Side-chain changes in a minibinder for aralkylamine N-acetyltransferase

The target is aralkylamine N-acetyltransferase from Culicinae.

Target sequence: MEAASSNGIHFRQAISTDRKALREALAKFFYPEEPLTVGYYQGSDVTDDDMEFSLSLIEEGFVWLGVEEKSGRIVALSGGTFSEPDEAQQLIDFAGRTESKKFADILRLLGSLALEVDVFNRFGVSKVYHLHYLAVDPQLRGRSLGRILMEKQFEYARECGAKVLCADVTGFYSAKLFESLGLQCVKSIDYKKYFDEDGQQMFLAEEPHECIRAMVKILE

Starting binder sequence: SILFGINPDKLDFYLKRLRRRFQFAKERGDKDMMQKVLSFLEEAYDENEGNEEARRMILSLIEELLQ

This is the structural model for those sequences.
């Protein structure tokens, strides 16, 4: 049974027909508050290639939705996929192929962090469940929807045989949530110490967002 | 679909990820997910009429996964 309800919100996996609604929800609840996106030194708007990458998880990954029963509206979302030992290099290589400089720079940051963590050798595993995003409608915050959705992700990752779950956590508040759910930071990159080739800081994140954190949970 | 009209270099990235999803489904015996990946690839093949390189790459993966 994939569906569950909590206070008029039911949870299910996304399917292809959810693509338009998921795009709207990501644009409304995720990207406007995501520190890499908002803080990028050459513009705060999400790029089309970044959005398409996030939406690809419907087909090449796994997306969980919280849906308001009365309206059918997406009010919470989280996406992830499994990764293999060449993930860091795949992201760095892909950065050279995508359309925007902004998304390429984000992918290179993520790939660099993944190389520093080396999660596969660090934990002796050949696959990891990697969370890519988590967002909740701001009007529904305080109802534990993020926690519920993350517990669905943990359960699903376990059912699929993952022993390690990881996330690259870009903000202070999401880091506190993930710590409370049992993830631990194993590496971080300070935004004030991450520069382009001309020595300019690339991610000008607002307080209290100081670093991107690679956070990890052992799932049994 | 994300694969429609896509640059072959980007296509390779997503095909590798779809192969990965199929292989994880196969390891678990999740036949429904295996079929969903194949169905998506077949749709992507049809969508890329006129893009012979993309069709060749997609078909090559379909044939690999059906073995």
């Amino acid at each position: 049974m994939e569906a569950a309800s909590s206070n008029g919100i039911h949870f299910r996996q996304a399917i292809s027909t959810d693509r338009k609604a998921l795009r709207e929800a990501l644009a409304k609840f995720f990207y406007p508050e995501e520190p890499l996106t908002v803080g990028y030194y050459q513009g705060s708007d999400v790029t089309d290639d970044d959005m398409e990458f996030s939406l690809s998880l419907i087909e090449e990954g796994f997306v969980w939705l919280g849906v308001e029963e009365k309206s059918g509206r997406i009010v919470a979302l989280s996406g992830g996929t499994f990764s293999e030992p060449d993930e860091a290099q795949q992201l760095i290589d892909f950065a050279g192929r995508t359309e925007s400089k902004k998304f390429a720079d984000i992918l290179r940051l993520l790939g660099s962090l993944a190389l520093e963590v080396d999660v596969f050798n660090r934990f002796g595993v050949s696959k990891v469940y990697h969370l890519h995003y988590l967002a909740v409608d701001p009007q529904l915050r305080g109802r534990s929807l993020g926690r519920i959705l993350m517990e669905k992700q943990f359960e699903y990752a376990r059912e699929c045989g993952a022993k390690v779950l990881c996330a690259d956590v870009t903000g202070f508040y999401s880091a506190k949530l993930f710590e409370s759910l049992g993830l631990q930071c194993v590496k971080s990159i300070d935004y004030k110490k991450y520069f382009d080739e001309d020595g300019q800081q690339m991610f000008l994140a607002e307080e209290p967002h100081e670093c991107i954190r690679a956070m990890v949970k052992i799932l049994e | 679909s994300i694969l429609f009209g896509i640059n072959p270099d980007k296509l390779d990235f997503y095909l590798k990820r779809l192969r990965r999803r199929f292989q994880f489904a196969k390891e678990r015996g999740d036949k429904d997910m295996m079929q969903k990946v194949l169905s998506f690839l077949e749709e992507a093949y049809d969508e890329n009429e006129g893009n012979e390189e993309a069709r060749r790459m997609i078909l090559s993966l379909i044939e690999e996964l059906l073995q």

Nothing here rests on a binding measurement; every structure and every outcome is a prediction.

The first variant has phenylalanine in place of the binder's Ile2, and the predicted effect is strongly positive. From the N-terminal loop, isoleucine rests against the target's Glu52 and Ser56. Phenylalanine keeps Ser56 and trades Glu52 for the target's Arg19 and Glu59, while binder Phe13 gains a contact with target Leu91. The broad ring probably covers this surface better than a short, branched side chain. This becomes the best design so far.

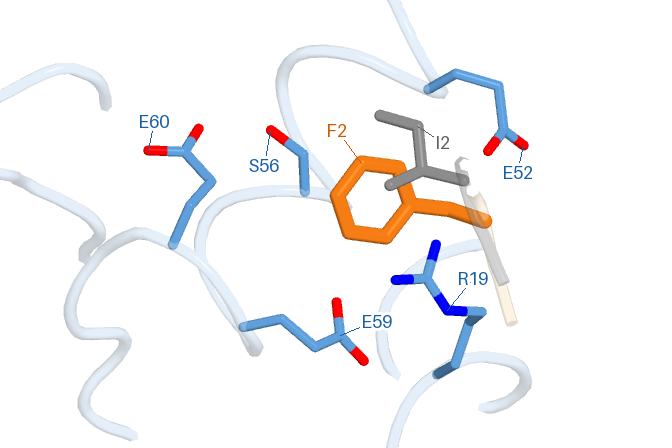
Phenylalanine (orange) in place of Ile2 (gray), with target Arg19, Glu52, Ser56, Glu59 and Glu60 in blue. In every panel, a dashed line is a polar contact in that particular model; a bond that most other predictions lack is treated as absent in the text.

With asparagine in place of Glu27, in helix 1, the binder underperforms the best design so far in silico. Glutamate forms a salt bridge with the target's Lys127, whereas the shorter, neutral amide finds no lasting partner. The lost charge pair is the likely cost, and Glu27 stays.

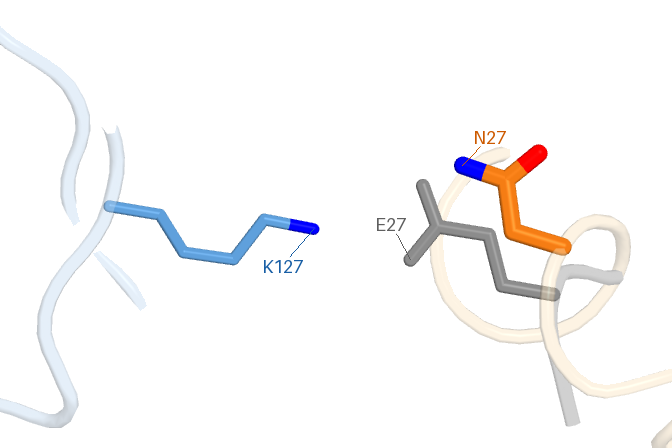
Asparagine in place of Glu27, with target Lys127.

Proline in place of the binder's Leu18 is predicted to destabilize the complex severely. Leucine lies against the target's Glu59 and Glu60, and the variant has no reliable modelled position on the target. Proline lacks the backbone NH that a helix needs for hydrogen bonding, so it may distort helix 1 as well as remove this packing. The change is dropped.

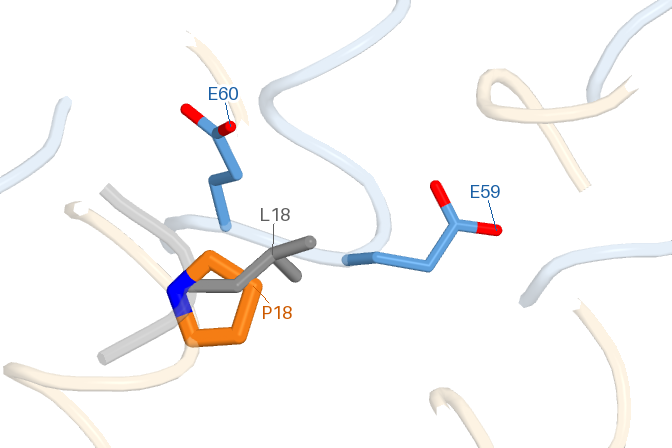
Proline in place of Leu18, with target Glu59 and Glu60.

Lysine in place of the same Leu18 has a strongly negative predicted effect and is also set aside. A positive charge beside two target glutamates looks attractive, yet no convincing complex emerges. Since lysine is comfortable in helices, the two variants together suggest that leucine's nonpolar bulk matters, perhaps because it fits against the carbon stems of those glutamates.

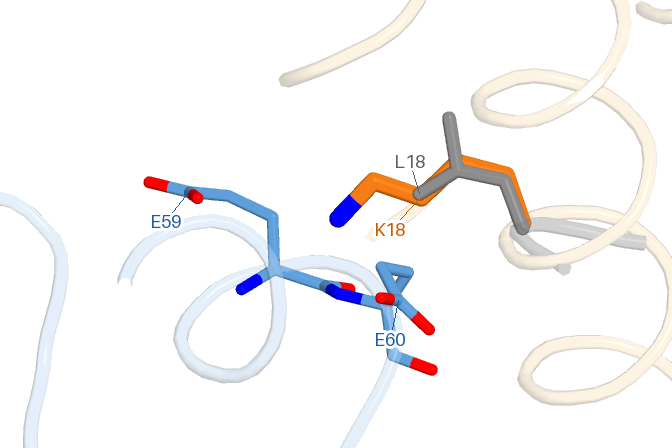
Lysine in place of Leu18, overlaid on the earlier design's pose, with target Glu59 and Glu60.

The next binder variant combines methionine in place of Ile6 with lysine in place of Gln23, and it outperforms the best design so far in silico. Neither original residue holds a steady contact with the target. Met6, in the loop, only grazes target Glu52, but Lys23, in helix 1, forms a salt bridge with target Glu84. Binder Arg20 also gains one with target Glu60. The new charge pairs are a plausible explanation, though neither change is tested alone. Both are carried forward.

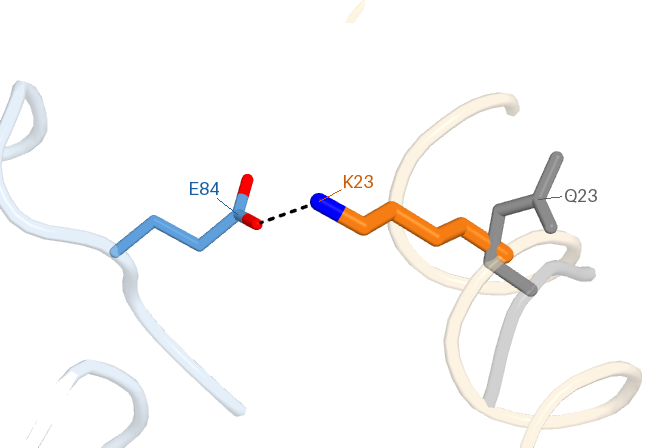
Lysine in place of Gln23, with target Glu84.

For tyrosine in place of the binder's Glu27, the predicted effect is strongly negative. In the best design so far, glutamate only brushes the target's Lys127, yet the tyrosine variant cannot be placed with confidence. So light a contact does not explain so large a loss, although this result and the asparagine one both fit a preference for negative charge here. Glu27 is retained.

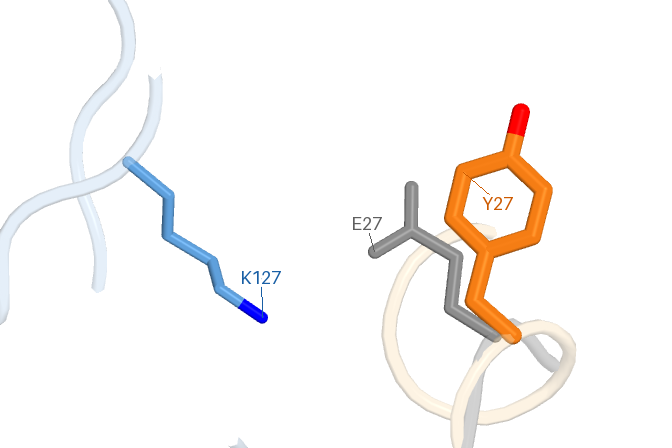
Tyrosine in place of Glu27, overlaid on the earlier design's pose, with target Lys127.

Arginine in place of Leu66, in the binder's helix 3, is essentially neutral in silico. Neither side chain engages the target, which probably accounts for the tolerance. A salt bridge appears elsewhere, between binder Asp12 and target Arg97, without a clear benefit, and the change is not adopted.

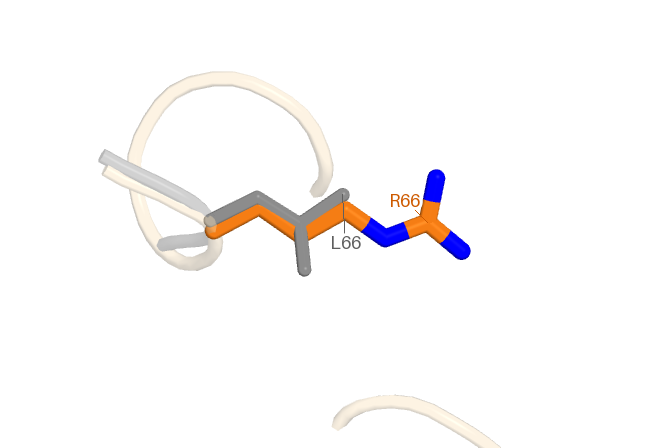
Arginine in place of Leu66, with no target residue near enough to draw.

Serine in place of Asp9, together with glutamine in place of Phe40, is predicted to destabilize the complex greatly. The binder's Asp9, in helix 1, leans on target Arg97, and its Phe40, in helix 2, on target Glu59. With both replaced, the binding arrangement becomes uncertain. Either loss could be responsible, or the two together, and neither change is kept.

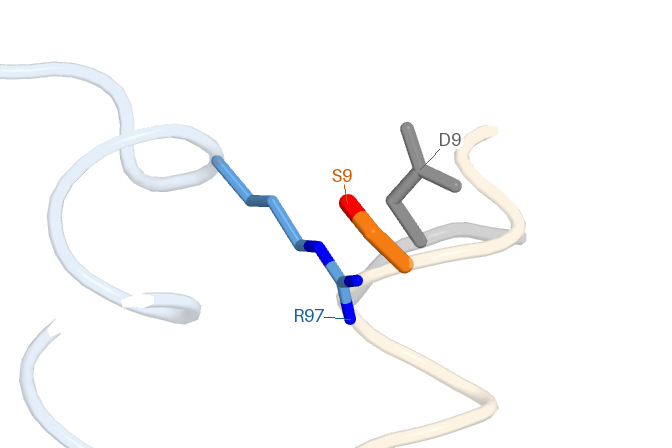
Serine in place of Asp9, overlaid on the earlier design's pose, with target Arg97.

A variant with asparagine in place of the binder's Arg20 underperforms in silico. Reaching out from helix 1, arginine pairs with the target's Glu60 and Glu87, donates a hydrogen bond to the backbone of its Phe82, and lies along Phe82, Ser83 and Glu84. Asparagine keeps only the Glu84 contact, presumably lacking the length and charge for the rest. Arg20 remains.

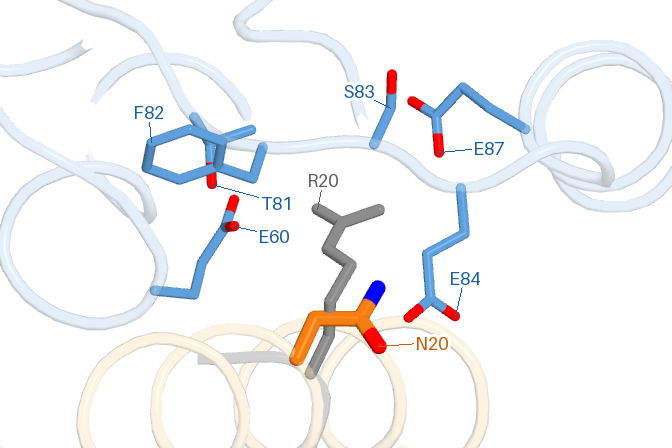
Asparagine in place of Arg20, with target Glu60, Phe82, Ser83, Glu84 and Glu87.

When the binder has asparagine in place of Phe24, one helical turn further on, the predicted effect is strongly negative. The ring sits against the target's Phe82, Glu84 and Lys127, while asparagine hardly reaches Phe82. The binder also shifts: its Lys10 loses a salt bridge with target Glu52, and its Arg20 loses both the bridge to target Glu60 and the packing against target Glu84. Phe24 thus appears to help seat the whole helix, and it stays.

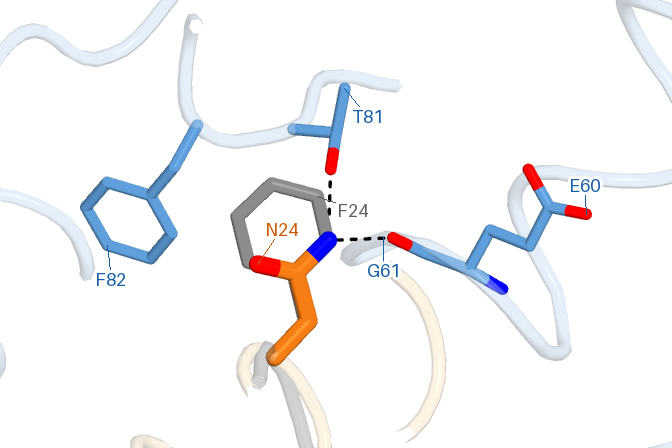
Asparagine in place of Phe24, with the earlier binder overlaid on the new pose and target Glu60, Gly61, Thr81 and Phe82 drawn.

Leucine in place of the binder's Phe13 underperforms by a wide margin in silico. This helix 1 phenylalanine nestles among the target's Phe53, Gln90 and Phe94, and the leucine variant finds no dependable binding position. Hydrophobicity alone seems insufficient, with the two target rings probably favoring a larger, flat aromatic partner. The change is discarded.

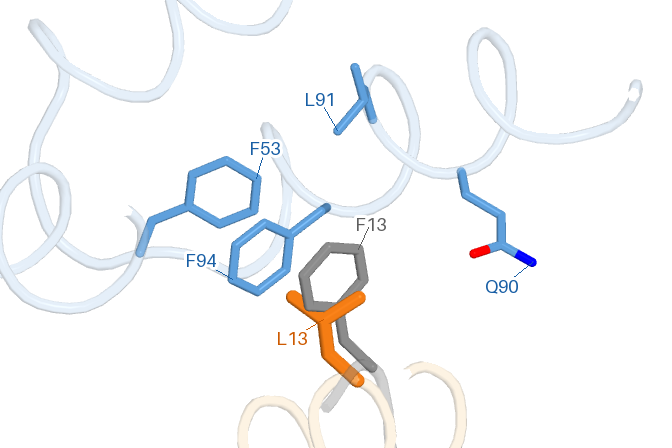
Leucine in place of Phe13, overlaid on the earlier design's pose, with target Phe53, Gln90, Leu91 and Phe94.

Isoleucine in place of the binder's Arg20 is predicted to destabilize the complex severely, and it is not kept. No well-defined complex results. Isoleucine can reproduce neither the salt bridges to target Glu60 and Glu87 nor the hydrogen bond to the target backbone. A branched, nonpolar group may suit this acidic patch even less than asparagine, which is at least polar.

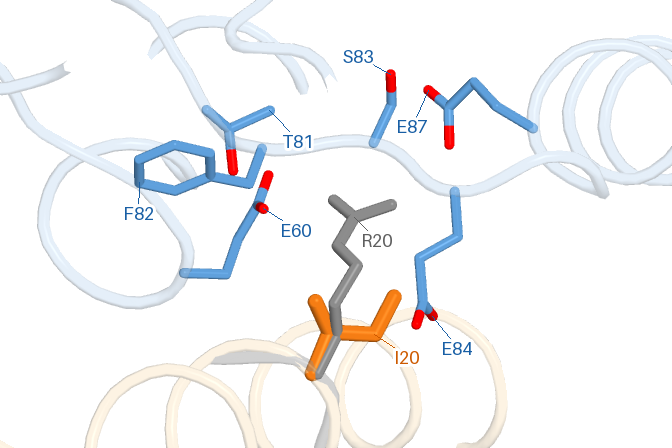
Isoleucine in place of Arg20, overlaid on the earlier design's pose, with target Glu60, Phe82, Glu84 and Glu87.

With lysine in place of the binder's Phe2, the predicted effect is strongly negative. The ring's contacts with target Arg19, Ser56 and Glu59 give way to a glancing touch on target Glu52, and binder Arg17 loses its contact with target Phe53. Taken with the isoleucine comparison, this suggests that the site rewards a broad nonpolar face more than a positive charge. Phe2 is retained.

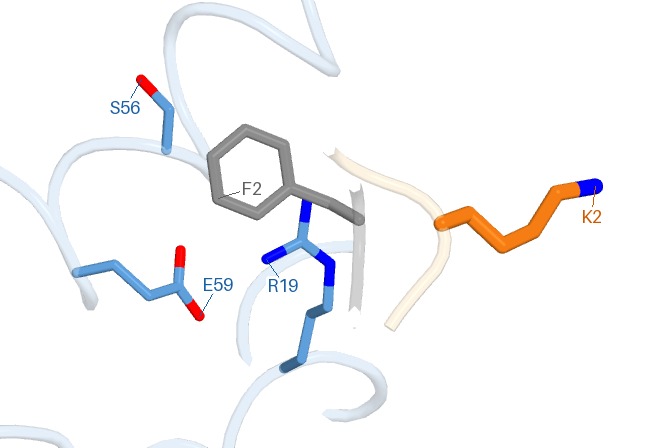
Lysine in place of Phe2, with target Arg19, Ser56 and Glu59.

Another binder variant pairs glutamine in place of Phe13 with histidine in place of Arg20, and it underperforms heavily in silico. It gives up both the ring that meets target Phe53 and Phe94 and the arginine that links target Glu60 and Glu87, and its placement is unresolved. Each position is sensitive on its own, so the loss cannot be assigned to just one. Both changes are dropped.

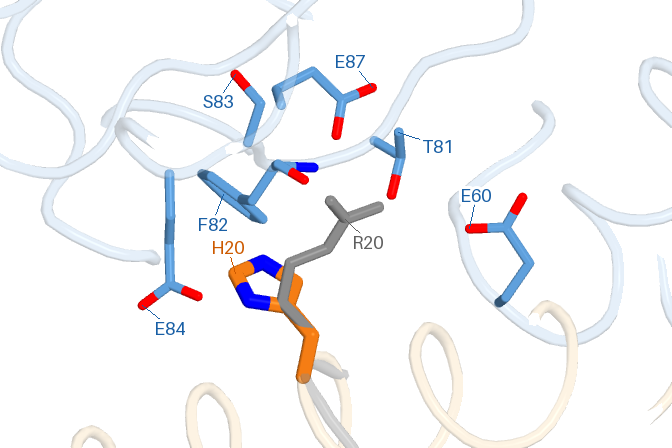
Histidine in place of Arg20, overlaid on the earlier design's pose, with target Glu60, Phe82, Glu84 and Glu87.

Histidine in place of Arg21, in the binder's helix 1, is predicted to stabilize the complex. Arginine makes hydrogen bonds to the backbone of target Ile58, Glu59 and Gly61 and rests on Glu59 and Glu60. Histidine gives up those bonds and settles against the target's Glu60, Gly61 and Phe62, while binder Met33 also comes into contact with Phe62. A compact ring may fit here closely enough to outweigh hydrogen bonds from a long, flexible side chain. This variant becomes the best design so far.

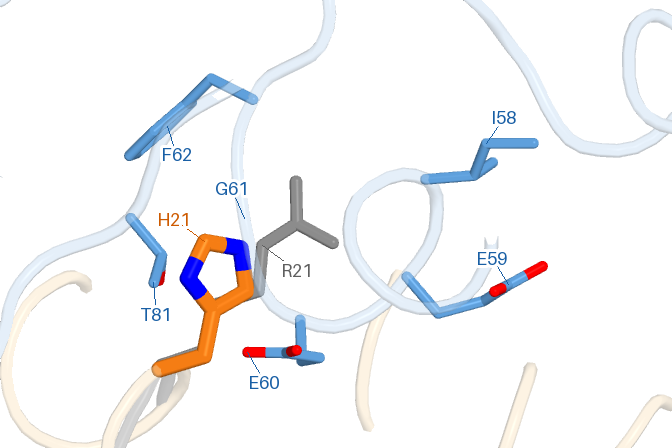
Histidine in place of Arg21, with target Ile58, Glu59, Glu60, Gly61 and Phe62.

The predicted effect of valine in place of the binder's Tyr14 is negative. Tyrosine reaches from helix 1 to the target's Phe53, Ser56 and Phe94, and valine, apparently too short, holds none of them. Binder Lys10 also loses its salt bridge with target Glu52. A backbone hydrogen bond from binder Asp9 to target Arg97 and a contact between binder Phe13 and target Gln90 appear but do not compensate, so Tyr14 stays.

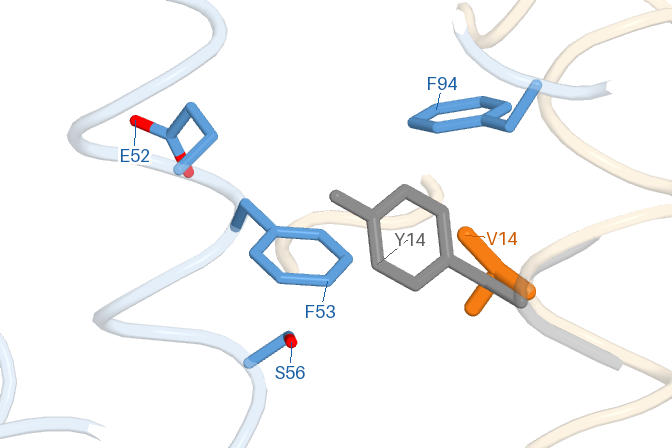
Valine in place of Tyr14, with target Glu52, Phe53, Ser56 and Phe94.

Glycine in place of Met33, in the binder's helix 2, leaves predicted stability about the same. The methionine's contact with target Phe62 disappears, and binder His21 gains a hydrogen bond to the backbone of target Glu60. Either the methionine contributes little or the new bond offsets its loss. The change is not carried forward.

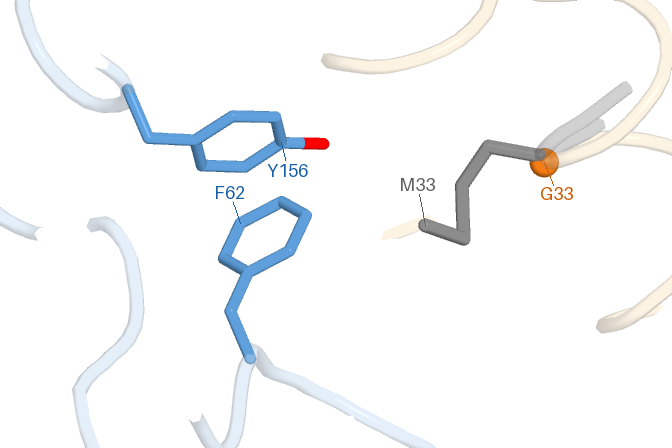
Glycine in place of Met33, with target Phe62 and Tyr156.

The best design overall has phenylalanine in place of Ile2, methionine in place of Ile6, histidine in place of Arg21 and lysine in place of Gln23. It far outperforms the starting binder in silico, and its interface is predicted with confidence.

Final binder sequence: SFLFGMNPDKLDFYLKRLRRHFKFAKERGDKDMMQKVLSFLEEAYDENEGNEEARRMILSLIEELLQ

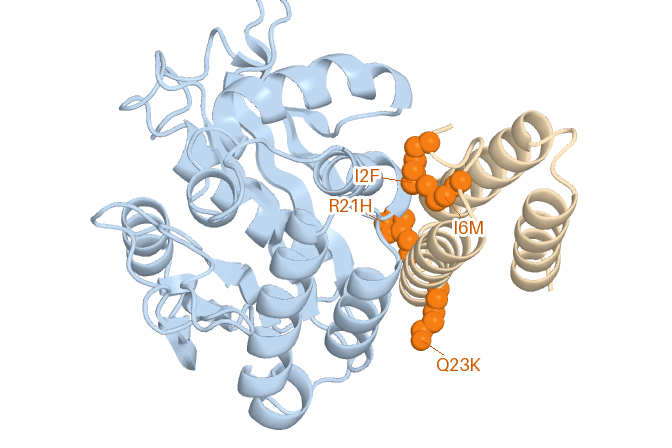
The whole final complex, with the target in pale blue, the binder in pale orange and the side chains that differ from the start as orange spheres.

The predictions favor a binder that presents both rings and well-placed charges, mostly along helix 1. Its Phe13 and Tyr14 should meet the target's Phe53 and Phe94, its Phe24 should cover target Phe82, and its loop should carry phenylalanine at position 2 against target Arg19, Ser56 and Glu59. Leucine is preferred at binder position 18, and histidine over arginine at 21, beside target Gly61 and Phe62. Among the charges, the predictions favor arginine at 20 for target Glu60 and Glu87, and glutamate at 27 for target Lys127. Binder Lys10 and Arg17 also pair with target glutamates but are never varied, and Lys23 is supported only in combination with Met6.

The predictions argue against trading the binder's interface rings for smaller or polar side chains, replacing its Arg20 or Glu27 with neutral residues, putting proline at 18, or changing its Asp9 and Phe40 together. Nearby target glutamates are not reason enough to add lysine, which fares poorly at the packing positions 2 and 18. Binder positions 33 and 66 each tolerate the one change tried, with no predicted gain.